Q: What surface of the target does this nanobody cover?

A: The target is a FeoA-like domain protein from Rhodospirillaceae, of a family associated with ferrous iron transport. The modelled site spans its N-terminal stretch, several strands, and neighbouring loops and helices.

Q: Here is the target sequence: MTHLSPQTSQGQTAPVTVRALPLGEAREGDVVRVITFRGGGRAVEELLAAGLTPGRVCSVAGMGPGGAVLVDFEGRRLAIGGNVARDIWVRLVGA

And here is the starting nanobody: QVKLQESGGGLVQPGESLTLSCAVSVRDFDRFVLGWYRQAPGKQREMVASINNAGIASYLDSVKGRFTVSRDNTKNTVKLQMNSLKPEDTAIYYCNALRLLGGDAEDYWGQGTQVTVSS

A model of the two together, with the target as the first chain:
Amino acid sequence: MTHLSPQTSQGQTAPVTVRALPLGEAREGDVVRVITFRGGGRAVEELLAAGLTPGRVCSVAGMGPGGAVLVDFEGRRLAIGGNVARDIWVRLVGA
Amino acid sequence: QVKLQESGGGLVQPGESLTLSCAVSVRDFDRFVLGWYRQAPGKQREMVASINNAGIASYLDSVKGRFTVSRDNTKNTVKLQMNSLKPEDTAIYYCNALRLLGGDAEDYWGQGTQVTVSS
């Protein structure tokens, strides 16, 4: 795993745009890494307790109505409602 | 221009504590996700702790219960309280700030501060 964003660890200053998107905008078949959750609340706490934590790699197994997302990770399958999926920020992993 | 300035690193004995601080020079600090990463010699950089815009923190398993991340949105700072330090915590610690945008993010890194726990 690369340890650096494009800033190369020396520094500060110029921003680097990283490819990051809400989970609700991912597509079936994507492999993503969780970066963070925007906001809080019970739903976020439940997802964290279920193991969907920053750094976790998961695959998008399907999309449902209202932006709902079905994800697979660590042998589990988890359904995430559209409201919550908009607040989970991920990065695409590989192609 | 966004500047991140870490402070608080140093040399300590096992079992001692340190507080790292990072000042982030921005006007929209409340839109950022803040984090601390570390890199030991010969190892890849790893996330140690992150704290999102709502104050929800996440931690590397090996530091849970010993480290606490916090943010102060009035002073534009993120801090890492490191208790019960161990030699394996020796690393350069980097402040990370991620500004969330509507389909992209801007990623910013500090220069790093050395933490050394004597063995």

How are its mutations judged?

A: Every structure and effect comes from a computed prediction of the interface, with nothing measured in a lab. Each round mutates the parent, meaning the best design so far. Numbering runs sequentially along each chain and follows no antibody scheme.

Q: The first round is N52→F, in the binder's CDR2. What does the asparagine touch, and what happens?

A: The starting design has no reliable placement on the target, so no contacts can be assigned. The predicted effect is negative. The mutant's placement is also uncertain, leaving the cause unknown.

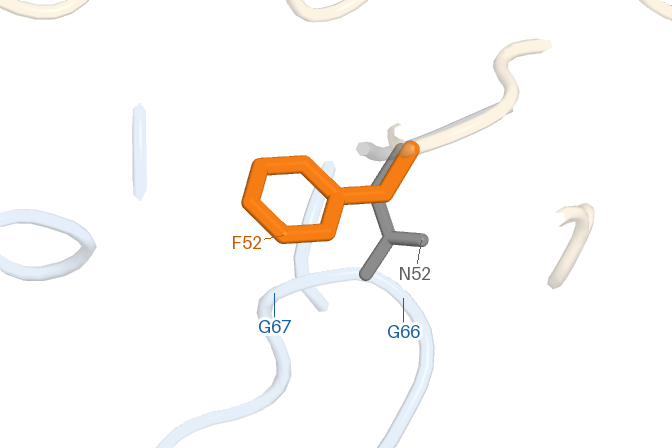
N52→F near target G66 and G67, with the old binder laid onto the new pose, the old side chain gray, the new one orange and target residues blue. Dashes in these pictures mark polar contacts in a single prediction; the text follows the consensus of the predictions, so the two can differ.

Q: What about N53→T, next door?

A: This also has a negative predicted effect. Threonine is polar like asparagine but branches close to the backbone; without a dependable pose, there is no telling whether that matters.

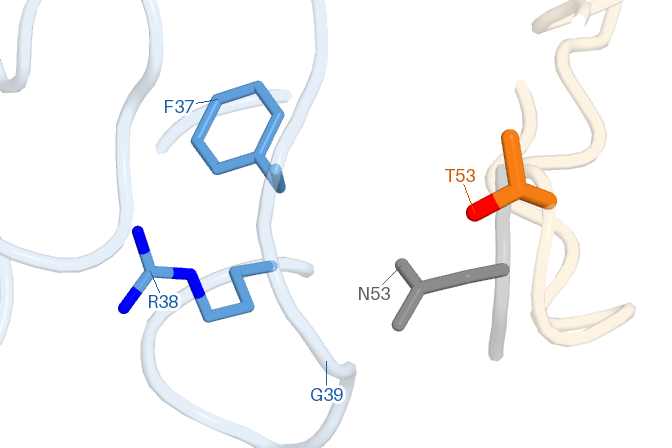
N53→T with target F37, R38 and G39.

Q: And I56→V, which shortens a CDR2 side chain by one carbon?

A: The prediction is neutral, and the parent stays. The binder's position remains unresolved.

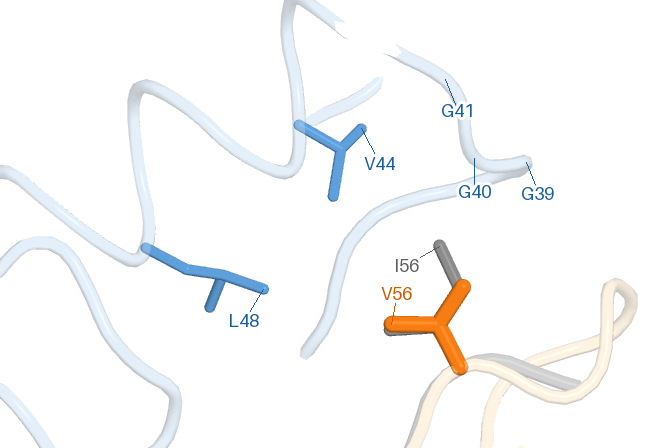
I56→V with target G39, G40, G41, V44 and L48.

Q: E106→K reverses a charge in CDR3. Does that register?

A: The predicted effect is negligible, so E106 remains. Neither charge gives a well-defined complex.

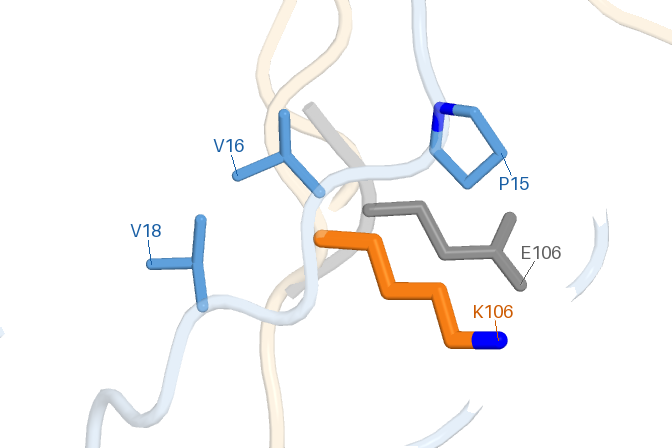
E106→K beside target P15, V16 and V18.

Q: Back in CDR2, how does A54→Q fare?

A: Exchanging a methyl group for a longer, polar side chain comes out negative in the prediction. There are no trustworthy contacts to explain why.

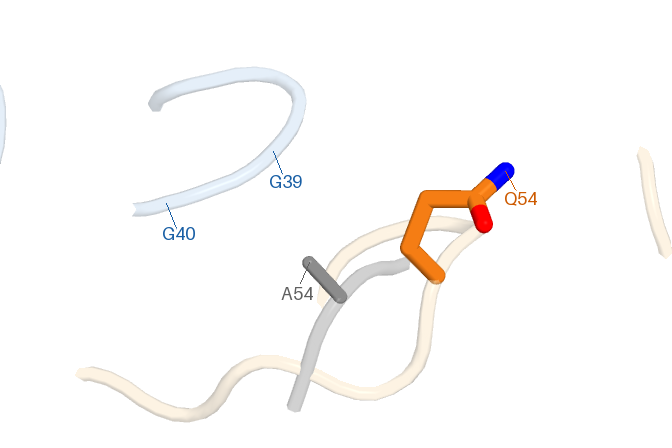
A54→Q beside target G39 and G40.

Q: L100→W puts a large aromatic ring into CDR3. What follows?

A: A negative predicted effect. The extra bulk may be unwelcome, but the pose is too doubtful to show that.

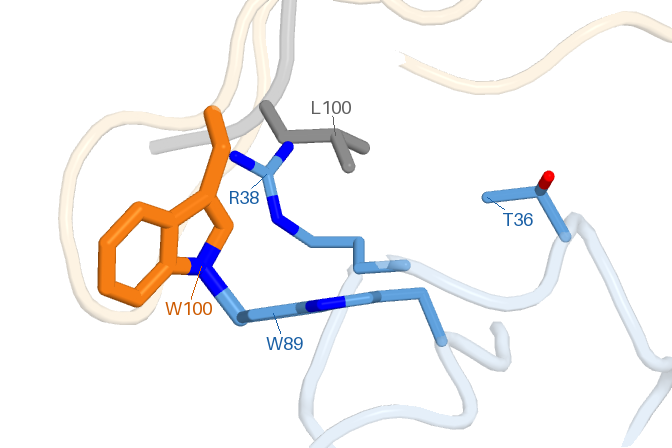
L100→W with target T36, R38 and W89.

Q: And L101→S, making its neighbour small and polar?

A: The prediction hardly moves, and the pose is still unsettled. The starting design remains the parent.

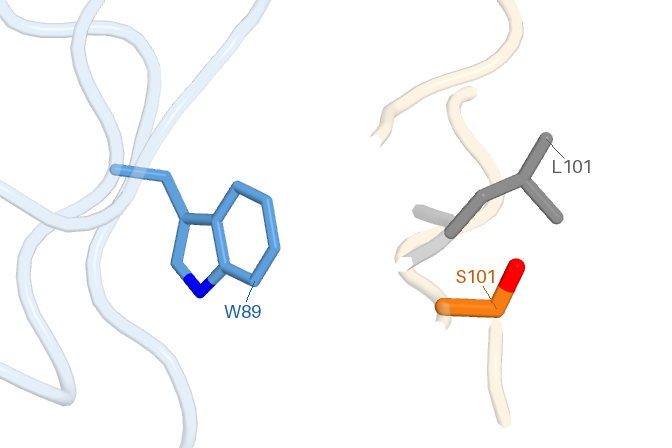
L101→S with target W89.

Q: What does G103→R do, also in CDR3?

A: The glycine has no assignable contacts, and the predicted effect of replacing it is positive. The binder now takes a credible pose, with R103 lying against target E25 and forming a salt bridge to it. Pairing these opposite charges plausibly helps locate the loop. This design becomes the parent.

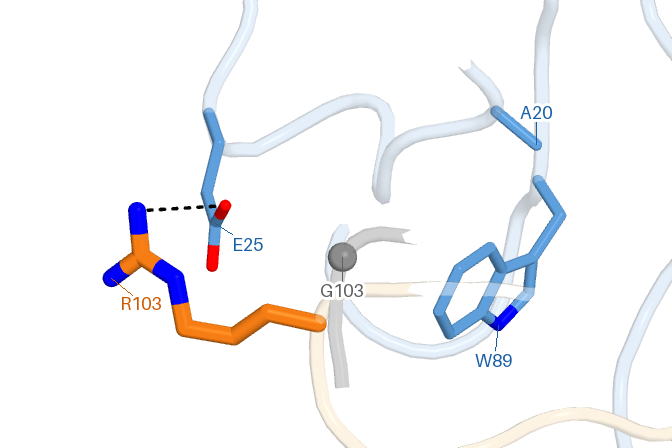
G103→R with target A20, E25 and W89.

Q: On that parent, what comes of A54→F?

A: A54 rests against target G39. The predicted effect is strongly negative, and the binder loses its defined placement. Glycine lets a partner come very close to the target's backbone, so a spot that suits a methyl group probably has little room for a ring.

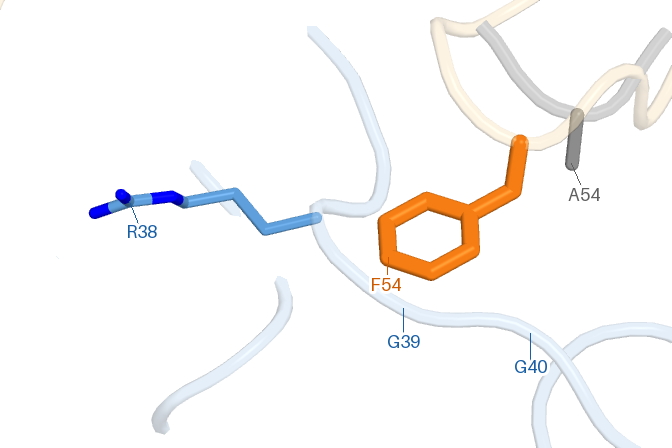
A54→F with target R38, G39 and G40.

Q: How about L100→Q?

A: L100 sits against target R38 and W89. Here too the prediction is sharply negative, and the pose becomes unreliable. Leucine likely suits the tryptophan ring and the arginine's hydrocarbon stem better than a polar amide does. Since tryptophan at binder position 100 also loses ground, shape seems to count alongside hydrophobicity.

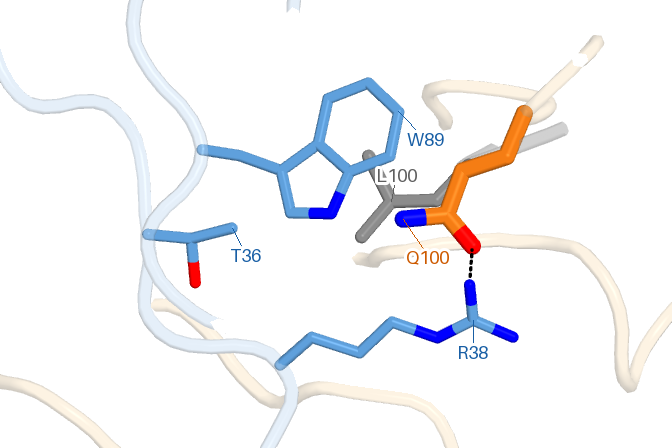
L100→Q with target T36, R38 and W89.

Q: D107→I trades an acid in CDR3 for a branched hydrocarbon. What is the result?

A: D107 makes a backbone hydrogen bond with target V16 and touches V18. The predicted effect is strongly positive, and the mutation is carried forward. I107 keeps the backbone bond and now nestles against V16. Elsewhere, binder L98 meets target I35 and binder D104 meets target T17. Binder R103 gains a backbone bond with target A20, while losing its close packing with E25.

Isoleucine favors an extended backbone and matches the valines' nonpolar surface, so it probably helps CDR3 lie along this target strand.

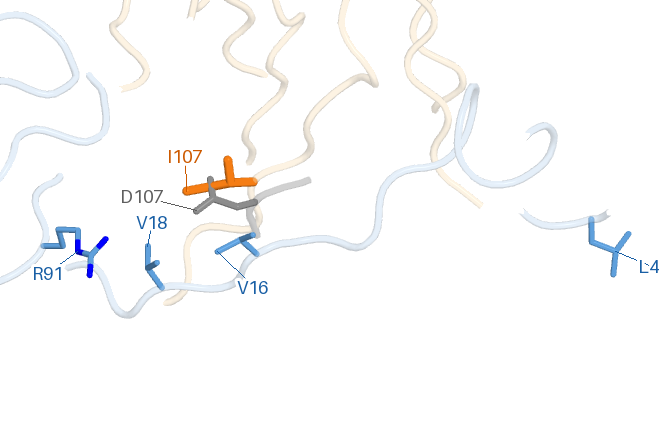
D107→I with target L4, V16, V18 and R91.

Q: What about D104→E, a longer acid in the same loop?

A: D104 touches target T17 and forms a salt bridge with R19. The predicted effect is neutral, so the parent is unchanged. E104 keeps the T17 contact without the bridge, and binder Y94 picks up target L4. The bridge may contribute little, or the new contact may offset its loss.

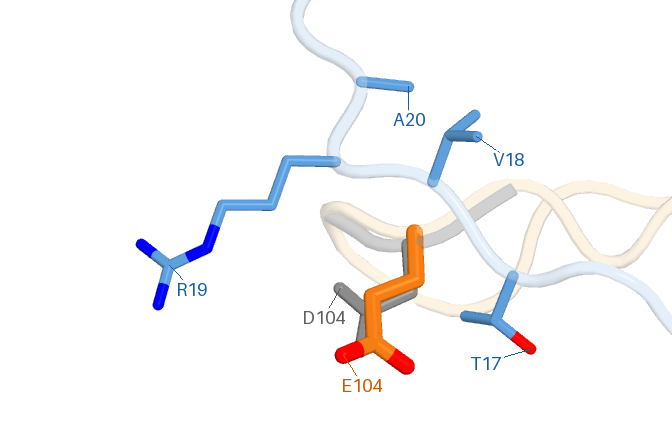
D104→E with target T17, V18, R19 and A20.

Q: R103→G restores the original glycine. How does that compare with the parent?

A: R103 has its backbone bond with target A20, its salt bridge with E25 and a contact with W89. Reverting it has a negative predicted effect. Glycine retains only the backbone bond, which suggests that the arginine side chain contributes even with I107 present. R103 stays.

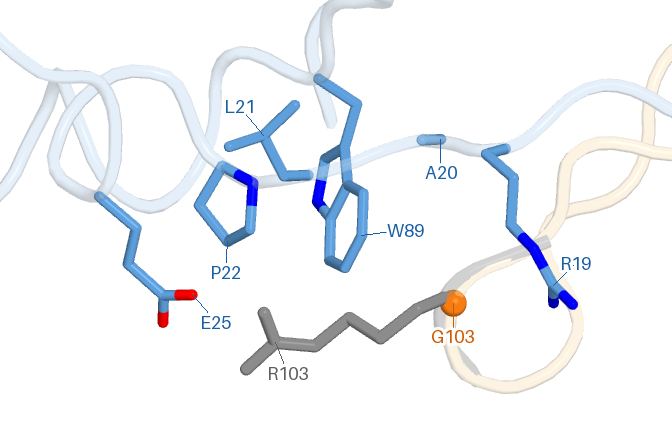
R103→G with target residues including A20, P22, E25 and W89.

Q: Returning to CDR2, what does N52→T do?

A: N52 hydrogen-bonds to the backbone of target F37 and G39. The prediction turns negative. T52 loses those bonds and only grazes target L48. Binder N53 and A54 lose their holds on target G39, and binder V33 leaves T36, although binder L98 and L100 gain T36 and binder R45 gains target L4.

Asparagine's amide probably has the reach and geometry to anchor this loop, which neither threonine nor the earlier phenylalanine can reproduce.

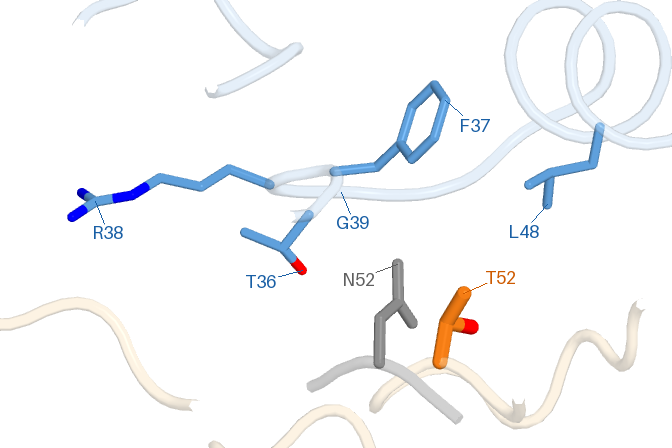
N52→T with target T36, F37, R38, G39 and L48.

Q: And S50→F, at the beginning of CDR2?

A: S50 just brushes target P54. This round's predicted effect is positive, and F50 joins the parent. The ring lies against target L48 and P54, while binder M47 gains a contact with P54 and binder L98 with target T36. Phenylalanine seems to cover a nonpolar patch that serine is too small to fill.

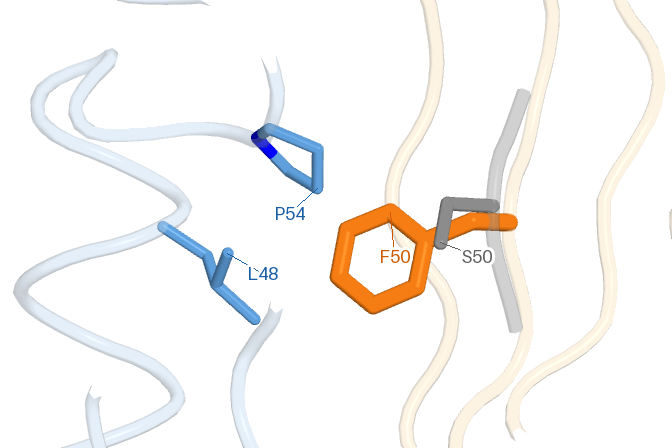
S50→F with target L48 and P54.

Q: With F50 in place, what does D104→E give?

A: In this parent, D104 simply contacts target T17. The prediction is essentially unchanged, and D104 is retained. Glutamate makes the same contact, so its extra length apparently adds nothing.

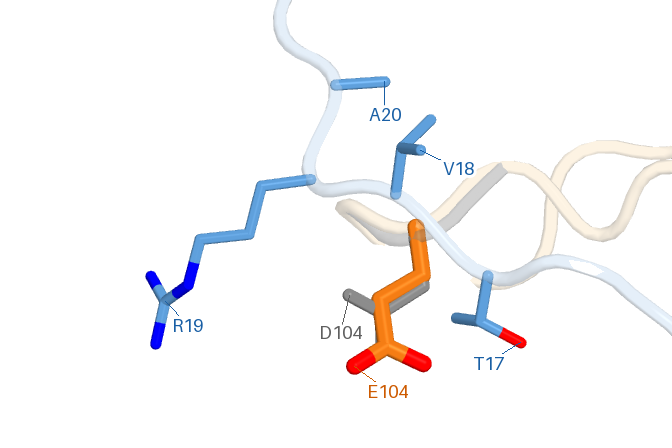
D104→E beside target T17, V18, R19 and A20.

Q: And A54→F on this parent?

A: A54 still sits on target G39, and the predicted effect is negative. This time the pose holds, with F54 touching target R38, G39 and G40, but binder N53 loses its hydrogen bond to the G39 backbone. The ring may push the loops out of alignment despite touching more surface. A size limit would also fit the glutamine result.

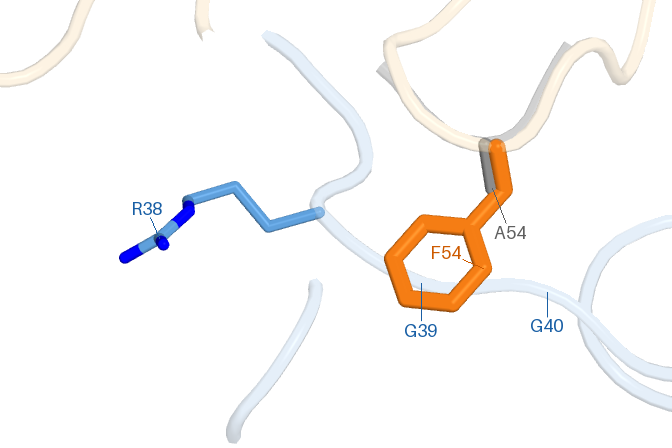
A54→F beside target R38, G39 and G40.

Q: G102→I adds a side chain in CDR3. How does it do?

A: G102 makes only glancing contact with target W89. The mutation is negative in the prediction. I102 merely skims target A20 and W89, and binder R103 loses its W89 contact, though binder L100 gains target T36 and binder I107 gains V18. Glycine may allow a turn that holds R103 in place and that isoleucine distorts.

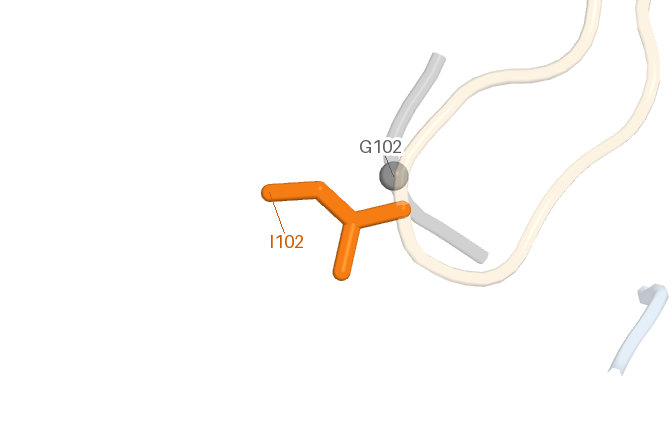
G102→I, with no target residue close enough to be drawn.

Q: What happens with D104→W?

A: D104 again starts against target T17. The predicted effect is neutral, and the mutation is not kept. W104 spreads over target T17, V18 and R19, and binder R103 gains target L21. The contacts do not explain why wider coverage brings no benefit, but the position appears tolerant, as it does with glutamate.

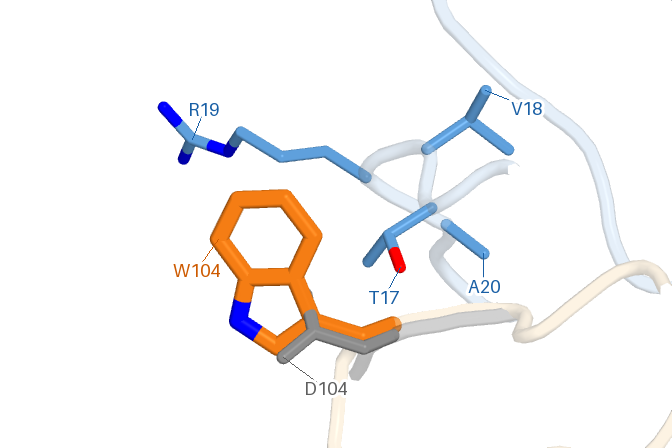
D104→W with target T17, V18, R19 and A20.

Q: Which design is best overall?

A: The one carrying S50→F/G103→R/D107→I. Relative to the start, the predicted effect is strongly positive, and the interface is modelled with confidence.

Its sequence is: QVKLQESGGGLVQPGESLTLSCAVSVRDFDRFVLGWYRQAPGKQREMVAFINNAGIASYLDSVKGRFTVSRDNTKNTVKLQMNSLKPEDTAIYYCNALRLLGRDAEIYWGQGTQVTVSS

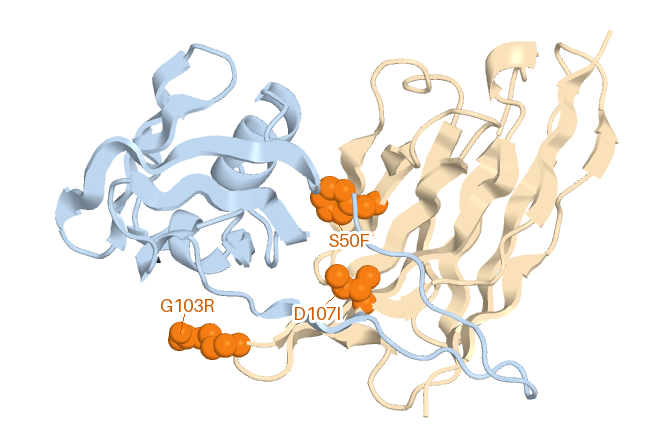
The whole final complex, with the target pale blue, the binder pale orange and the side chains that differ from the start as orange spheres.

Q: What does this target want from a binder, then?

A: The predictions favor a CDR3 that runs along the target backbone, with binder R103, A105 and I107 hydrogen-bonding to target A20, V18 and V16 respectively. They prefer a branched, nonpolar side chain at 107, a long positive one at 103 to reach target E25, and leucine at 100 against target R38 and W89.

In CDR2, they favor an aromatic ring at 50 over target L48 and P54, asparagines at 52 and 53 to bond with the target backbone around G39, and a small residue at 54. The binder's framework also touches the target's N-terminal stretch, though no round tests those positions.

The changes to avoid, as modelled, are bulk at 54 or 102, a polar or oversized residue at 100, and loss of either asparagine or of R103. Position 104 accepts the substitutions tried without gaining from them, so touching more of the target does not by itself promise better predicted binding.